# Editing a nanobody against dTDP-4-dehydrorhamnose 3,5-epimerase

The surface this nanobody covers on bacterial dTDP-4-dehydrorhamnose 3,5-epimerase has three main parts: a strand with backbone available for pairing, an acidic patch on a helix and its adjoining loop, and the C-terminal tail. All structures and binding outcomes here are computed predictions, and none comes from an experiment.

Target sequence: MEIIEPAMQATAIEGLYVITPKQVTDERGTIRELVRRSWLEERGLVSSFAQANNTLTHKGAVRGLHAEAMTKLVTVVFGRVFGAYVDIREGSATRGQVVTVEITPGTMVLVPQGVCNGFQALEESEYLYFFDREWTAGMPGSALAPLDPELGIEWPIPVDVDNRAMISEKDLNAPRYSAVRGA

Starting nanobody: QVQLVESGGGVVQPGRSLRLSCAASGSISSIFLMGWYRQAPGKQRELVASILPKNDDTNYADSVKGRFTISRDNSKNTMYLQMNSLKPEDTAVYYCYARVKTKGLRGVSVVNIYWGQGTQVTVSS

A model of the two together, with the target as the first chain:
């Protein structure tokens, strides 16, 4: 029996954390926590989630970069993704920083409001979001072009910009970082 | 760590030219993008021009296209902004900036931004 205790690691973006959840593995497999409210509360983190989404994303597809008016806790429950995060918060000490994280089952990322979130599936993946408020059509948010050279994101699988299975028209044509207010 | 030092700002009449320089020092081989932002009083900071050291691809704000040219020297440690046909609306503090990619802890990479101190450009009769 293997026990992995929960842990939190700061990143170069203020308030963006890489979280290792508690996991117990035996001969039958792994039980992995996703949310433990007390553990998050003890660390001053968002700990109440109003909505959870699961997405199936095919190998090579990119989703993002999006910053809705919410905090997100993200992970994969199956597969492997390359996560990318960009701080666009006006007045942030870490504004303009970009962090990338490979995410497998057992890696979670806490994404504060105002930080753009996106990923590329490196294999077929089930990507899970927890939001601290319900998503609604038209809610305030921002987007960034995931292929903007200024971000320096090296997507591990080259993105064919003509292939809508890899990138949506909306994501491809999102604003560049230079257009972000107060850049 | 990267340090950036601007020079070449000043006061000029409309229609004249200035050349800004940005000297980079420190861990400069990790720079993947350099450029200029500007900020006029009471305005948001805006991109002026950027250049990718790898292939010298450039990007310009619409307001400066055809008038401004960004370039680098052969050593690739000094960047220039040639500003021709200057207008009063070009008056701003111009900031050199650089983006640097480094690897962090397991599976994490980081893009940091470094800024110069700024140099004042004033276009006035």
């Amino acid at each position: 029996m293997e026990i992995i205790e929960p842990a939190m690691q700061a990143t170069a973006i203020e308030g963006l954390y890489v979280i290792t959840p508690k996991q117990v593995t035996d001969e039958r497999g792994t039980i992995r926590e996703l949310v433990r409210r007390s553990w998050l509360e003890e660390r001053g983190l968002v700990s109440s989630f109003a909505q959870a989404n699961n997405t199936l994303t095919h190998k090579g597809a990119v989703r993002g970069l999006h910053a809705e008016a919410m905090t997100k806790l993200v992970t994969v429950v199956f597969g492997r993704v390359f996560g990318a995060y960009v701080d666009i918060r006006e007045g942030s000490a870490t504004r303009g920083q970009v962090v990338t994280v490979e995410i497998t089952p057992g890696t979670m990322v806490l994404v504060p409001q105002g930080v753009c979130n996106g990923f590329q599936a490196l294999e077929e993946s089930e990507y899970l979001y927890f939001f601290d408020r319900e998503w609604t059509a038209g809610m305030p948010g921002s987007a960034l072009a995931p292929l903007d050279p200024e971000l320096g994101i090296e997507w591990p699988i080259p993105v064919d910009v003509d292939n809508r299975a890899m990138i949506s028209e909306k994501d491809l044509n999102a604003p560049r970082y230079s257009a972000v207010r107060g850049a | 760590q990267v340090q950036l030092v601007e020079s070449g700002g000043g006061v000029v009449q409309p229609g004249r030219s200035l050349r800004l320089s940005c000297a980079a020092s420190g861990s400069i081989s990790s720079i993947f993008l350099m450029g200029w932002y500007r900020q006029a009083p009471g305005k948001q900071r805006e991109l002026v021009a950027s250049i990718l050291p790898k292939n010298d691809d450039t990007n310009y704000a619409d307001s400066v296209k055809g008038r401004f040219t960004i370039s680098r020297d052969n050593s690739k440690n000094t960047m220039y902004l040639q500003m021709n046909s200057l207008k009063p609306e070009d008056t701003a503090v111009y900031y050199c900036y650089a983006r640097v990619k480094t690897k962090g802890l397991r599976g994490v990479s980081v893009v940091n931004i470094y800024w110069g101190q700024g140099t004042q450009v004033t276009v006035s009769s």

Residues are numbered sequentially along each chain, not by an antibody scheme. At the start, Ser109 and Val111 in CDR3, the nanobody's third binding loop, pair backbone to backbone with target Thr100 and Val98. Binder Phe32, Leu33, Tyr37, Tyr97 and Arg99 surround target Glu150, while binder Lys101 reaches target Glu154. Framework residues cover the tail.

Each mutant is made from, and compared with, the best design so far, called the template. Edits always refer to the binder.

## Leu105Tyr

Q: What happens when Leu105 in CDR3 becomes a larger, aromatic tyrosine?

A: Predicted binding is essentially unchanged, and the template stays. Leucine only grazes target Gln9, whereas tyrosine rests against it. Closer contact with this polar side chain apparently adds little.

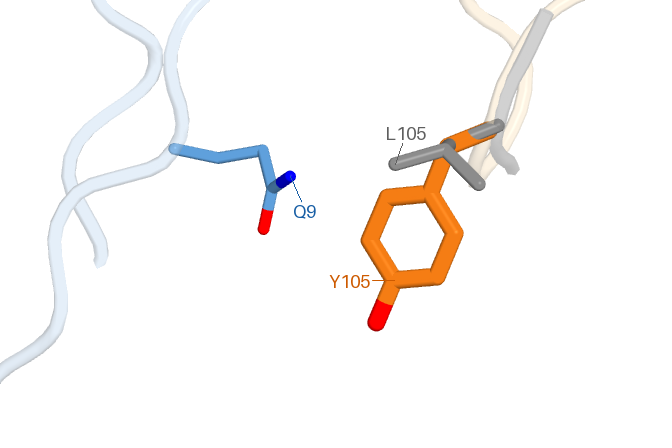
Leu105Tyr beside target Gln9, with the old side chain in gray, the new one in orange and the target in blue. These views use one predicted model apiece and draw its polar contacts as dashes; only those that persist from model to model count as bonds in the text.

## Val110Thr

Q: Threonine resembles valine, with a hydroxyl in place of one methyl group. Does Val110Thr in CDR3 matter?

A: The edit is predicted to boost binding and joins the template. Both side chains lie against target Ala12, and elsewhere binder Leu52 loses contact with target Pro149. The contacts do not explain the gain.

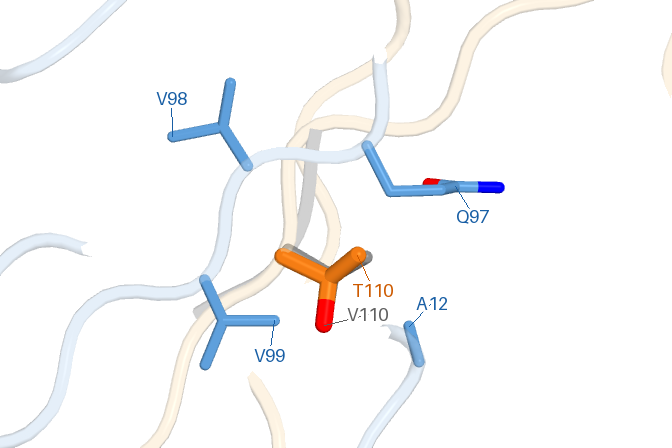
Val110Thr with target Ala12, Gln97, Val98 and Val99.

## Tyr97Gln and Val108Asp

Q: How does CDR3 respond to Tyr97Gln together with Val108Asp?

A: The calculation strongly disfavors this mutant, so neither edit is kept. In the template, Tyr97 presses against target Glu150 and hydrogen-bonds to it, while Val108 meets target Val101. The mutant has no reliable bound position. Losing the ring or placing a charge at a hydrophobic contact could each be responsible.

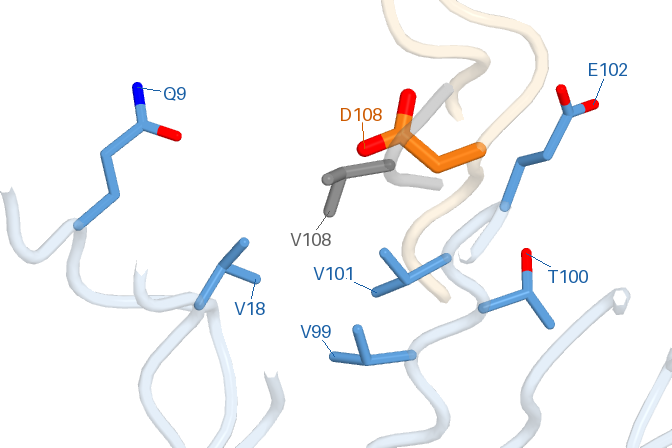
Val108Asp with nearby target residues, including Gln9, Val18, Val101 and Glu102.

## Tyr97Arg and Val111Tyr

Q: What if Tyr97Arg adds positive charge to CDR3 while Val111Tyr adds bulk?

A: Predicted binding is greatly reduced, and the template stands. Tyr97 normally engages target Glu150, and Val111 meets target Val98 through both backbone and side chain. The mutant cannot be placed with confidence, so its contacts are unknown. Tyrosine might crowd the paired strands, but its effect cannot be separated from the arginine's.

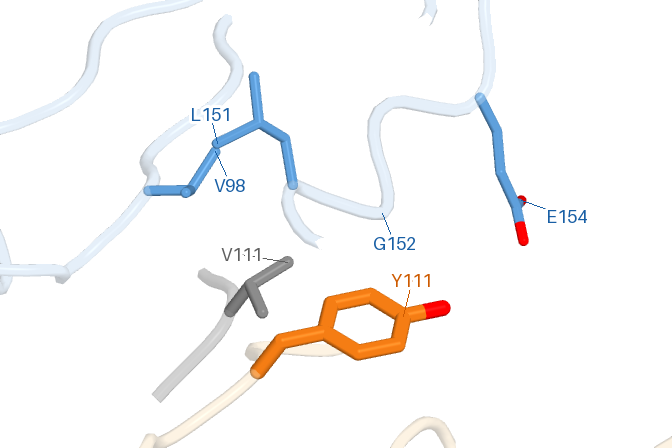
Val111Tyr, laid onto the template's pose, with target Val98, Leu151, Gly152 and Glu154.

## Tyr97Gly

Q: What follows when Tyr97Gly removes this CDR3 side chain and nothing else changes?

A: This is expected to hurt binding severely and is not carried forward. Glycine can supply neither tyrosine's packing nor its hydrogen bond to target Glu150, and no dependable complex emerges. The single edit shows that position 97 matters in its own right, perhaps also because glycine loosens the base of the loop.

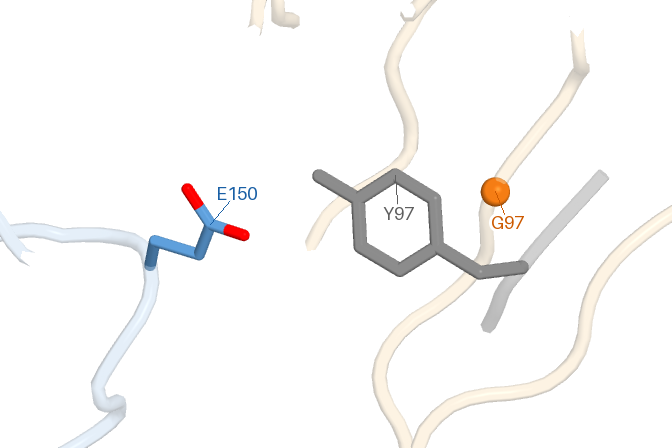
Tyr97Gly with target Glu150.

## Tyr97His

Q: How does a smaller, more polar ring fare there, as in Tyr97His?

A: The modelled interface deteriorates sharply, so tyrosine stays. Histidine keeps no consistent contact with target Glu150 or its neighbors. Binder Phe32 also parts from Glu150, Tyr37 from target Ala183, and Gly107 from the backbone of target Glu102. New contacts, from binder Leu52 to target Pro149 and binder Arg106 to target Thr20, do not compensate. A ring alone seems insufficient without tyrosine's reach.

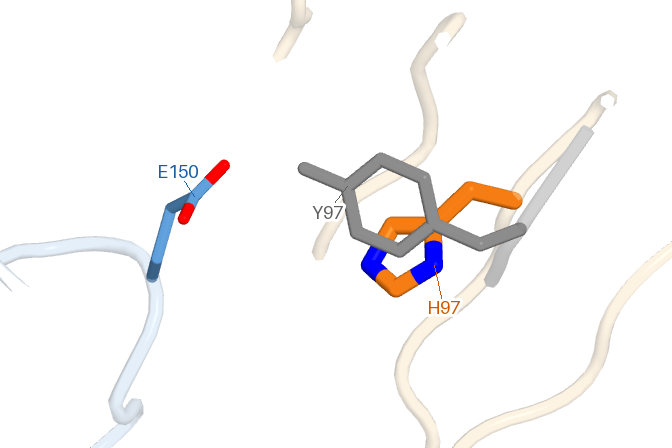
Tyr97His with target Glu150.

## Lys101Arg and Asn112Ser

Q: Lys101Arg preserves a positive charge, and Asn112Ser shortens a polar side chain. What does this CDR3 pair do?

A: Predicted binding is improved, and both edits enter the template. Arginine retains lysine's salt bridge with target Glu154 and hydrogen-bonds to the backbone of target Gly152, where the outgoing template has only packing. Serine hydrogen-bonds to target Gln97, which asparagine merely leans on. Better-placed polar groups plausibly explain the gain, though neither edit can claim it alone.

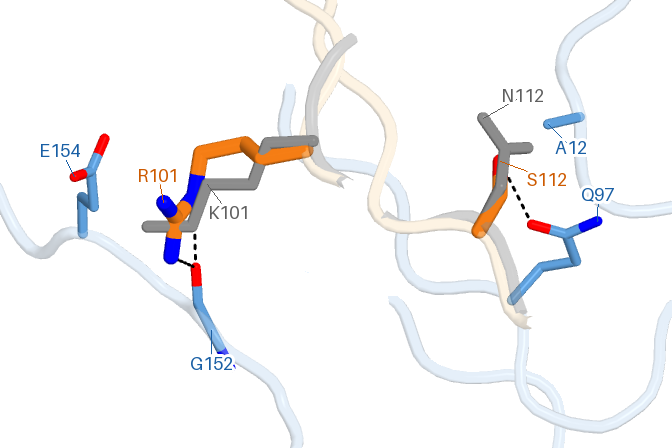
Lys101Arg and Asn112Ser with target Ala12, Gln97, Gly152 and Glu154.

## Arg99Tyr and Arg101Trp

Q: What comes of exchanging CDR3 arginines for aromatics through Arg99Tyr and Arg101Trp?

A: The pair is predicted to diminish binding drastically and is dropped. In the template, Arg99 forms a salt bridge with target Glu150 and hydrogen-bonds to the backbone of target Gly96 and Glu150, while Arg101 pairs with target Glu154. The mutant finds no convincing placement. Neutral rings cannot complement the acidic patch's charge, which is a likely reason, although their bulk may also interfere.

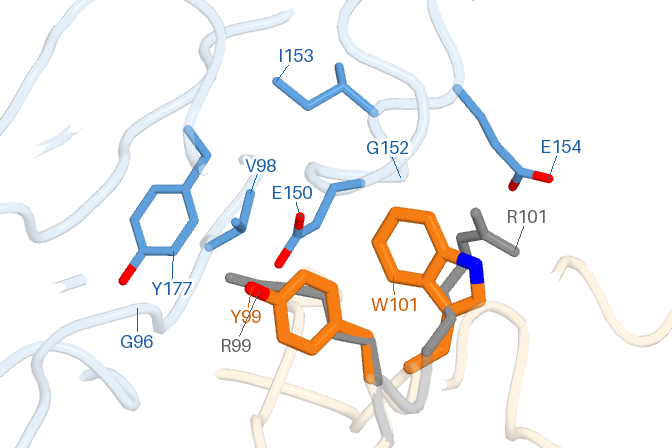
Arg99Tyr and Arg101Trp, laid onto the template's pose, with target residues including Gly96, Glu150, Gly152 and Glu154.

## Thr102Glu

Q: Does adding a negative charge to CDR3 with Thr102Glu make a difference?

A: The calculation shows no real preference, and the template keeps threonine. Neither residue makes lasting contact with the target, which probably explains why an acid is tolerated right next to binder Arg101.

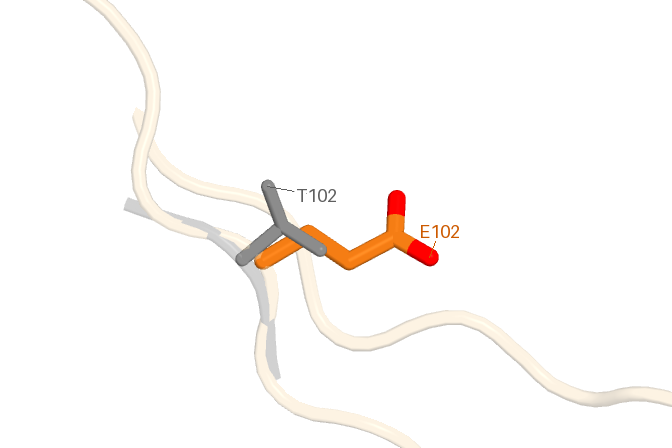
Thr102Glu, with no target residue close enough to be drawn.

## Thr110Tyr

Q: What is the effect of enlarging CDR3 position 110 with Thr110Tyr?

A: Predicted binding is reduced, so threonine remains. Tyrosine keeps the contact with target Ala12 and extends to target Thr11 and Val99, but binder Arg99 loses its salt bridge with target Glu150. The ring may shift the loop, gaining local packing at the cost of a more valuable interaction.

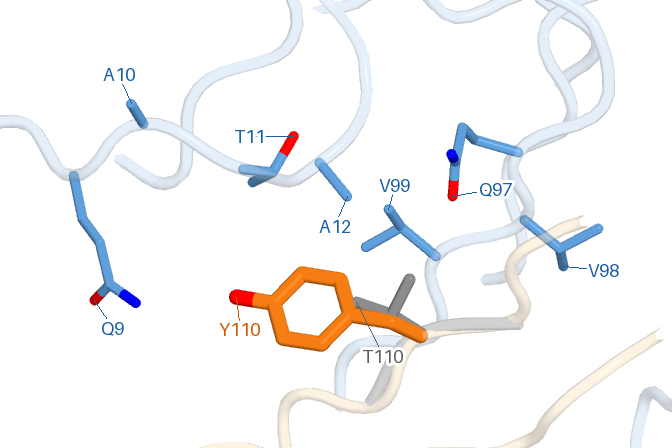
Thr110Tyr with target residues including Thr11, Ala12 and Val99.

## Phe32Tyr and Arg101Tyr

Q: How does a mutant with Phe32Tyr in CDR1 and Arg101Tyr in CDR3 compare?

A: It is disfavored by the calculation and set aside. Tyr32 stays against target Gly152 but trades phenylalanine's packing on target Glu150 for a hydrogen bond to the backbone of target Pro149. Tyr101 has no stable partner, giving up arginine's bonds to target Gly152 and Glu154. The missing salt bridge is a reasonable suspect, but either edit could contribute.

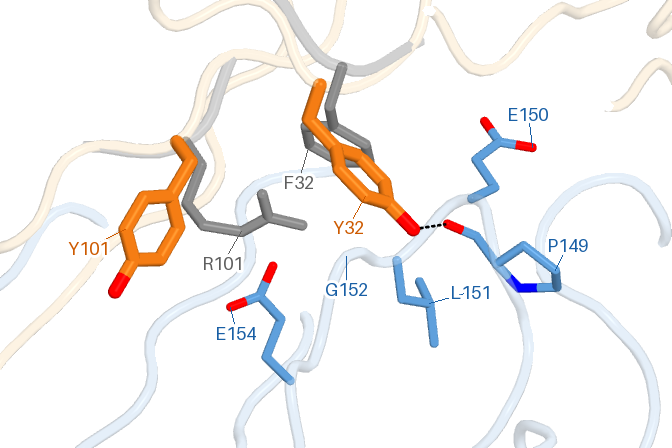
Phe32Tyr and Arg101Tyr with target Pro149, Glu150, Leu151, Gly152 and Glu154.

## Val108Phe and Ser112Pro

Q: What happens when CDR3 takes on a larger hydrophobic group, Val108Phe, and a constrained backbone, Ser112Pro?

A: The modelled interface deteriorates greatly, and neither edit is retained. Phenylalanine adds target Thr11 and Val18 to valine's contact with target Val101. Proline, however, only brushes target Gln97, losing serine's hydrogen bond. Binder Arg99 also loses its salt bridge, and Gly107 its backbone bond to target Glu102. Proline may distort the paired strand, or the larger ring may displace it.

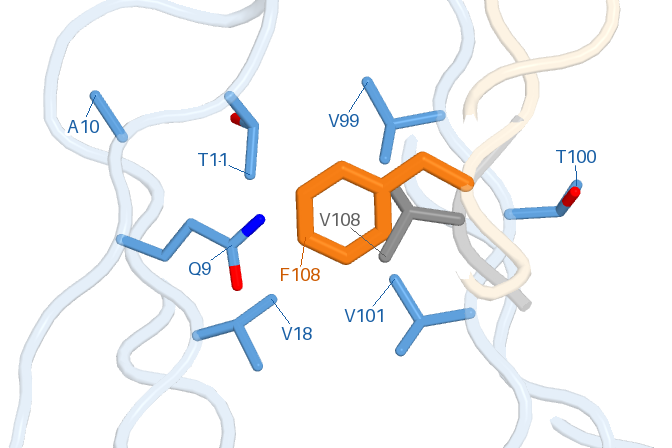
Val108Phe with target residues including Thr11, Val18 and Val101.

## Tyr97Arg and Ile113Pro

Q: How does Tyr97Arg behave alongside Ile113Pro, near the other end of CDR3?

A: The combination is expected to hurt binding badly, leaving the template as it is. Arginine forms a salt bridge with target Glu150, where tyrosine packs, but also approaches the positive charge of target Arg181. Proline scarcely reaches target Gly96, against which isoleucine sits. Binder Tyr37, Gln44 and Leu47 lose their packing on target Ala183, Arg181 and Ser178, respectively. Repulsion near the tail, backbone strain from proline, or both may outweigh the new bridge.

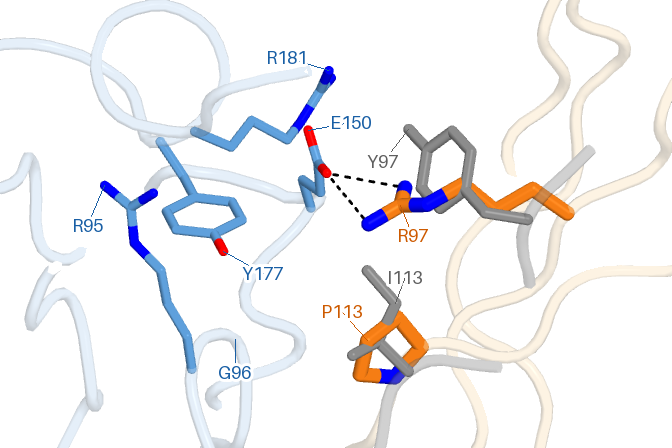
Tyr97Arg and Ile113Pro with target Arg95, Gly96, Glu150, Tyr177 and Arg181.

## Val100Thr and Ser109Thr

Q: What do two new CDR3 threonines, Val100Thr and Ser109Thr, bring?

A: This mutant is favored by the calculation and becomes the template. Binder position 100 has no persistent target contact before or after. Thr109 keeps serine's backbone hydrogen bond to target Thr100, while binder Gly107 loses its bond to target Glu102. These contacts leave the gain unexplained. Threonine's preference for extended strands might help at 109, but neither edit is tested alone.

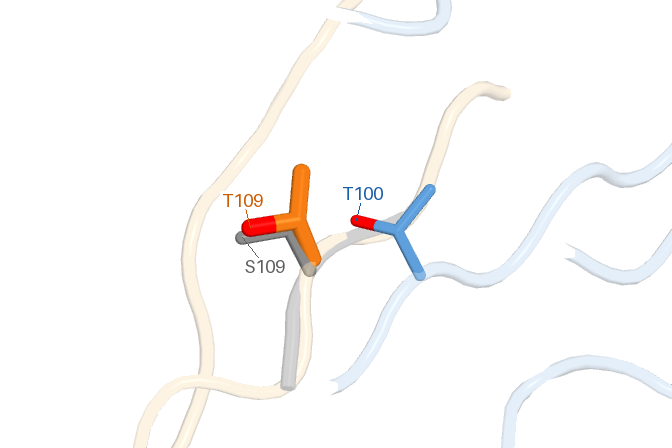
Ser109Thr with target Thr100.

## Phe32Trp

Q: What does a larger aromatic side chain in CDR1, Phe32Trp, do?

A: It is predicted to diminish binding, so phenylalanine stays. Like tyrosine earlier, tryptophan keeps contact with target Gly152 and hydrogen-bonds to the backbone of target Pro149, but no longer lies against target Glu150. Both mutants suggest that phenylalanine's fit is worth more here than the added hydrogen bond.

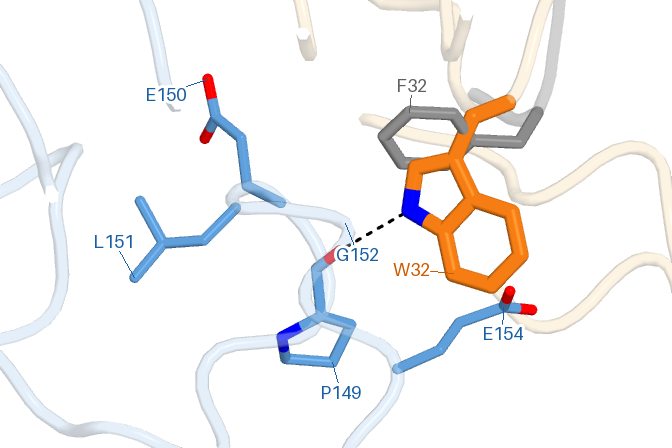
Phe32Trp with target Pro149, Glu150, Leu151, Gly152 and Glu154.

## Leu33Phe and Thr109Ala

Q: What results from enlarging a CDR1 residue, Leu33Phe, while trimming one in CDR3, Thr109Ala?

A: Predicted binding is reduced, and the template is retained. Phenylalanine adds target Pro149 to leucine's contact with target Glu150, and alanine preserves the backbone bond to target Thr100. Binder Phe32 gains contact with target Leu151, and Tyr37 with target Glu150 and Arg181, yet Ser112 loses its hydrogen bond to target Gln97. That loss, or alanine's weaker preference for strands, could offset the additions.

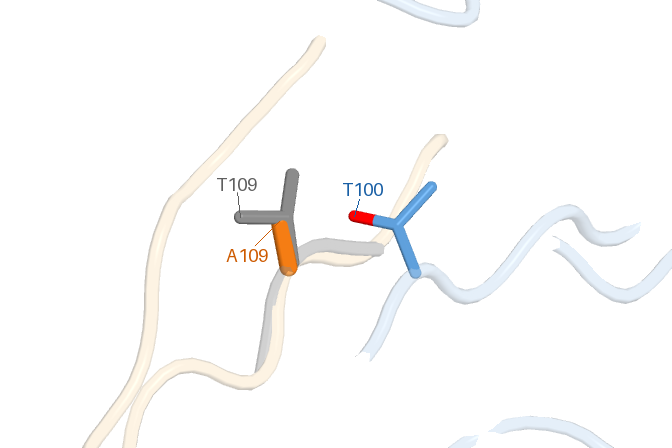
Thr109Ala with target Thr100.

## The resulting nanobody

The best design overall carries Val100Thr, Lys101Arg, Ser109Thr, Val110Thr and Asn112Ser. Although each edit is modest, predicted binding is greatly improved over the start, and the interface is modelled with confidence.

Final sequence: QVQLVESGGGVVQPGRSLRLSCAASGSISSIFLMGWYRQAPGKQRELVASILPKNDDTNYADSVKGRFTISRDNSKNTMYLQMNSLKPEDTAVYYCYARTRTKGLRGVTTVSIYWGQGTQVTVSS

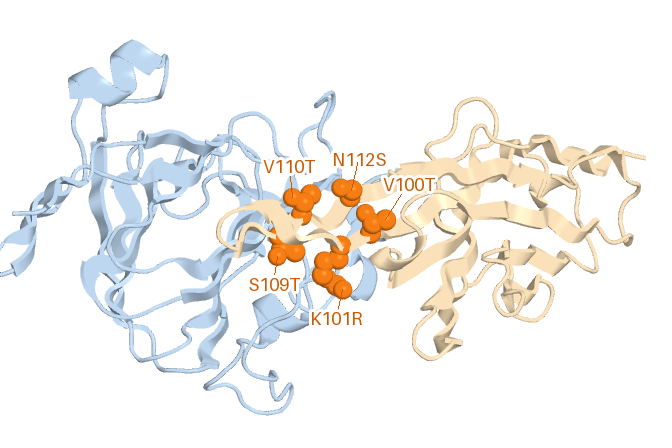
The whole final complex, with the target in pale blue, the binder in pale orange and side chains that differ from the start as orange spheres.

## What this target wants from a binder

At the acidic patch, the predictions favor binder Arg99 and Arg101, which pair with target Glu150 and Glu154 and also bond to nearby backbone. Around Glu150 they favor packing from binder Phe32, Leu33 and especially Tyr97. The framework's Tyr37, Gln44 and Leu47 hold the target's tail.

Along the target strand, they favor compact side chains. Binder Thr109 and Val111 supply the backbone pairing, Val108 meets target Val101, Thr110 meets target Ala12, and the small polar Ser112 bonds to target Gln97.

The calculations argue against replacing binder Tyr97 or enlarging Phe32 or Thr110. With less certainty, because the edits come in pairs, they also discourage aromatics in place of the arginines, and prolines, bulky rings or an acid along binder positions 108 to 113. Extra contacts alone do not ensure better predicted binding: the favored mutants make small changes that preserve both the salt bridges and the strand pairing.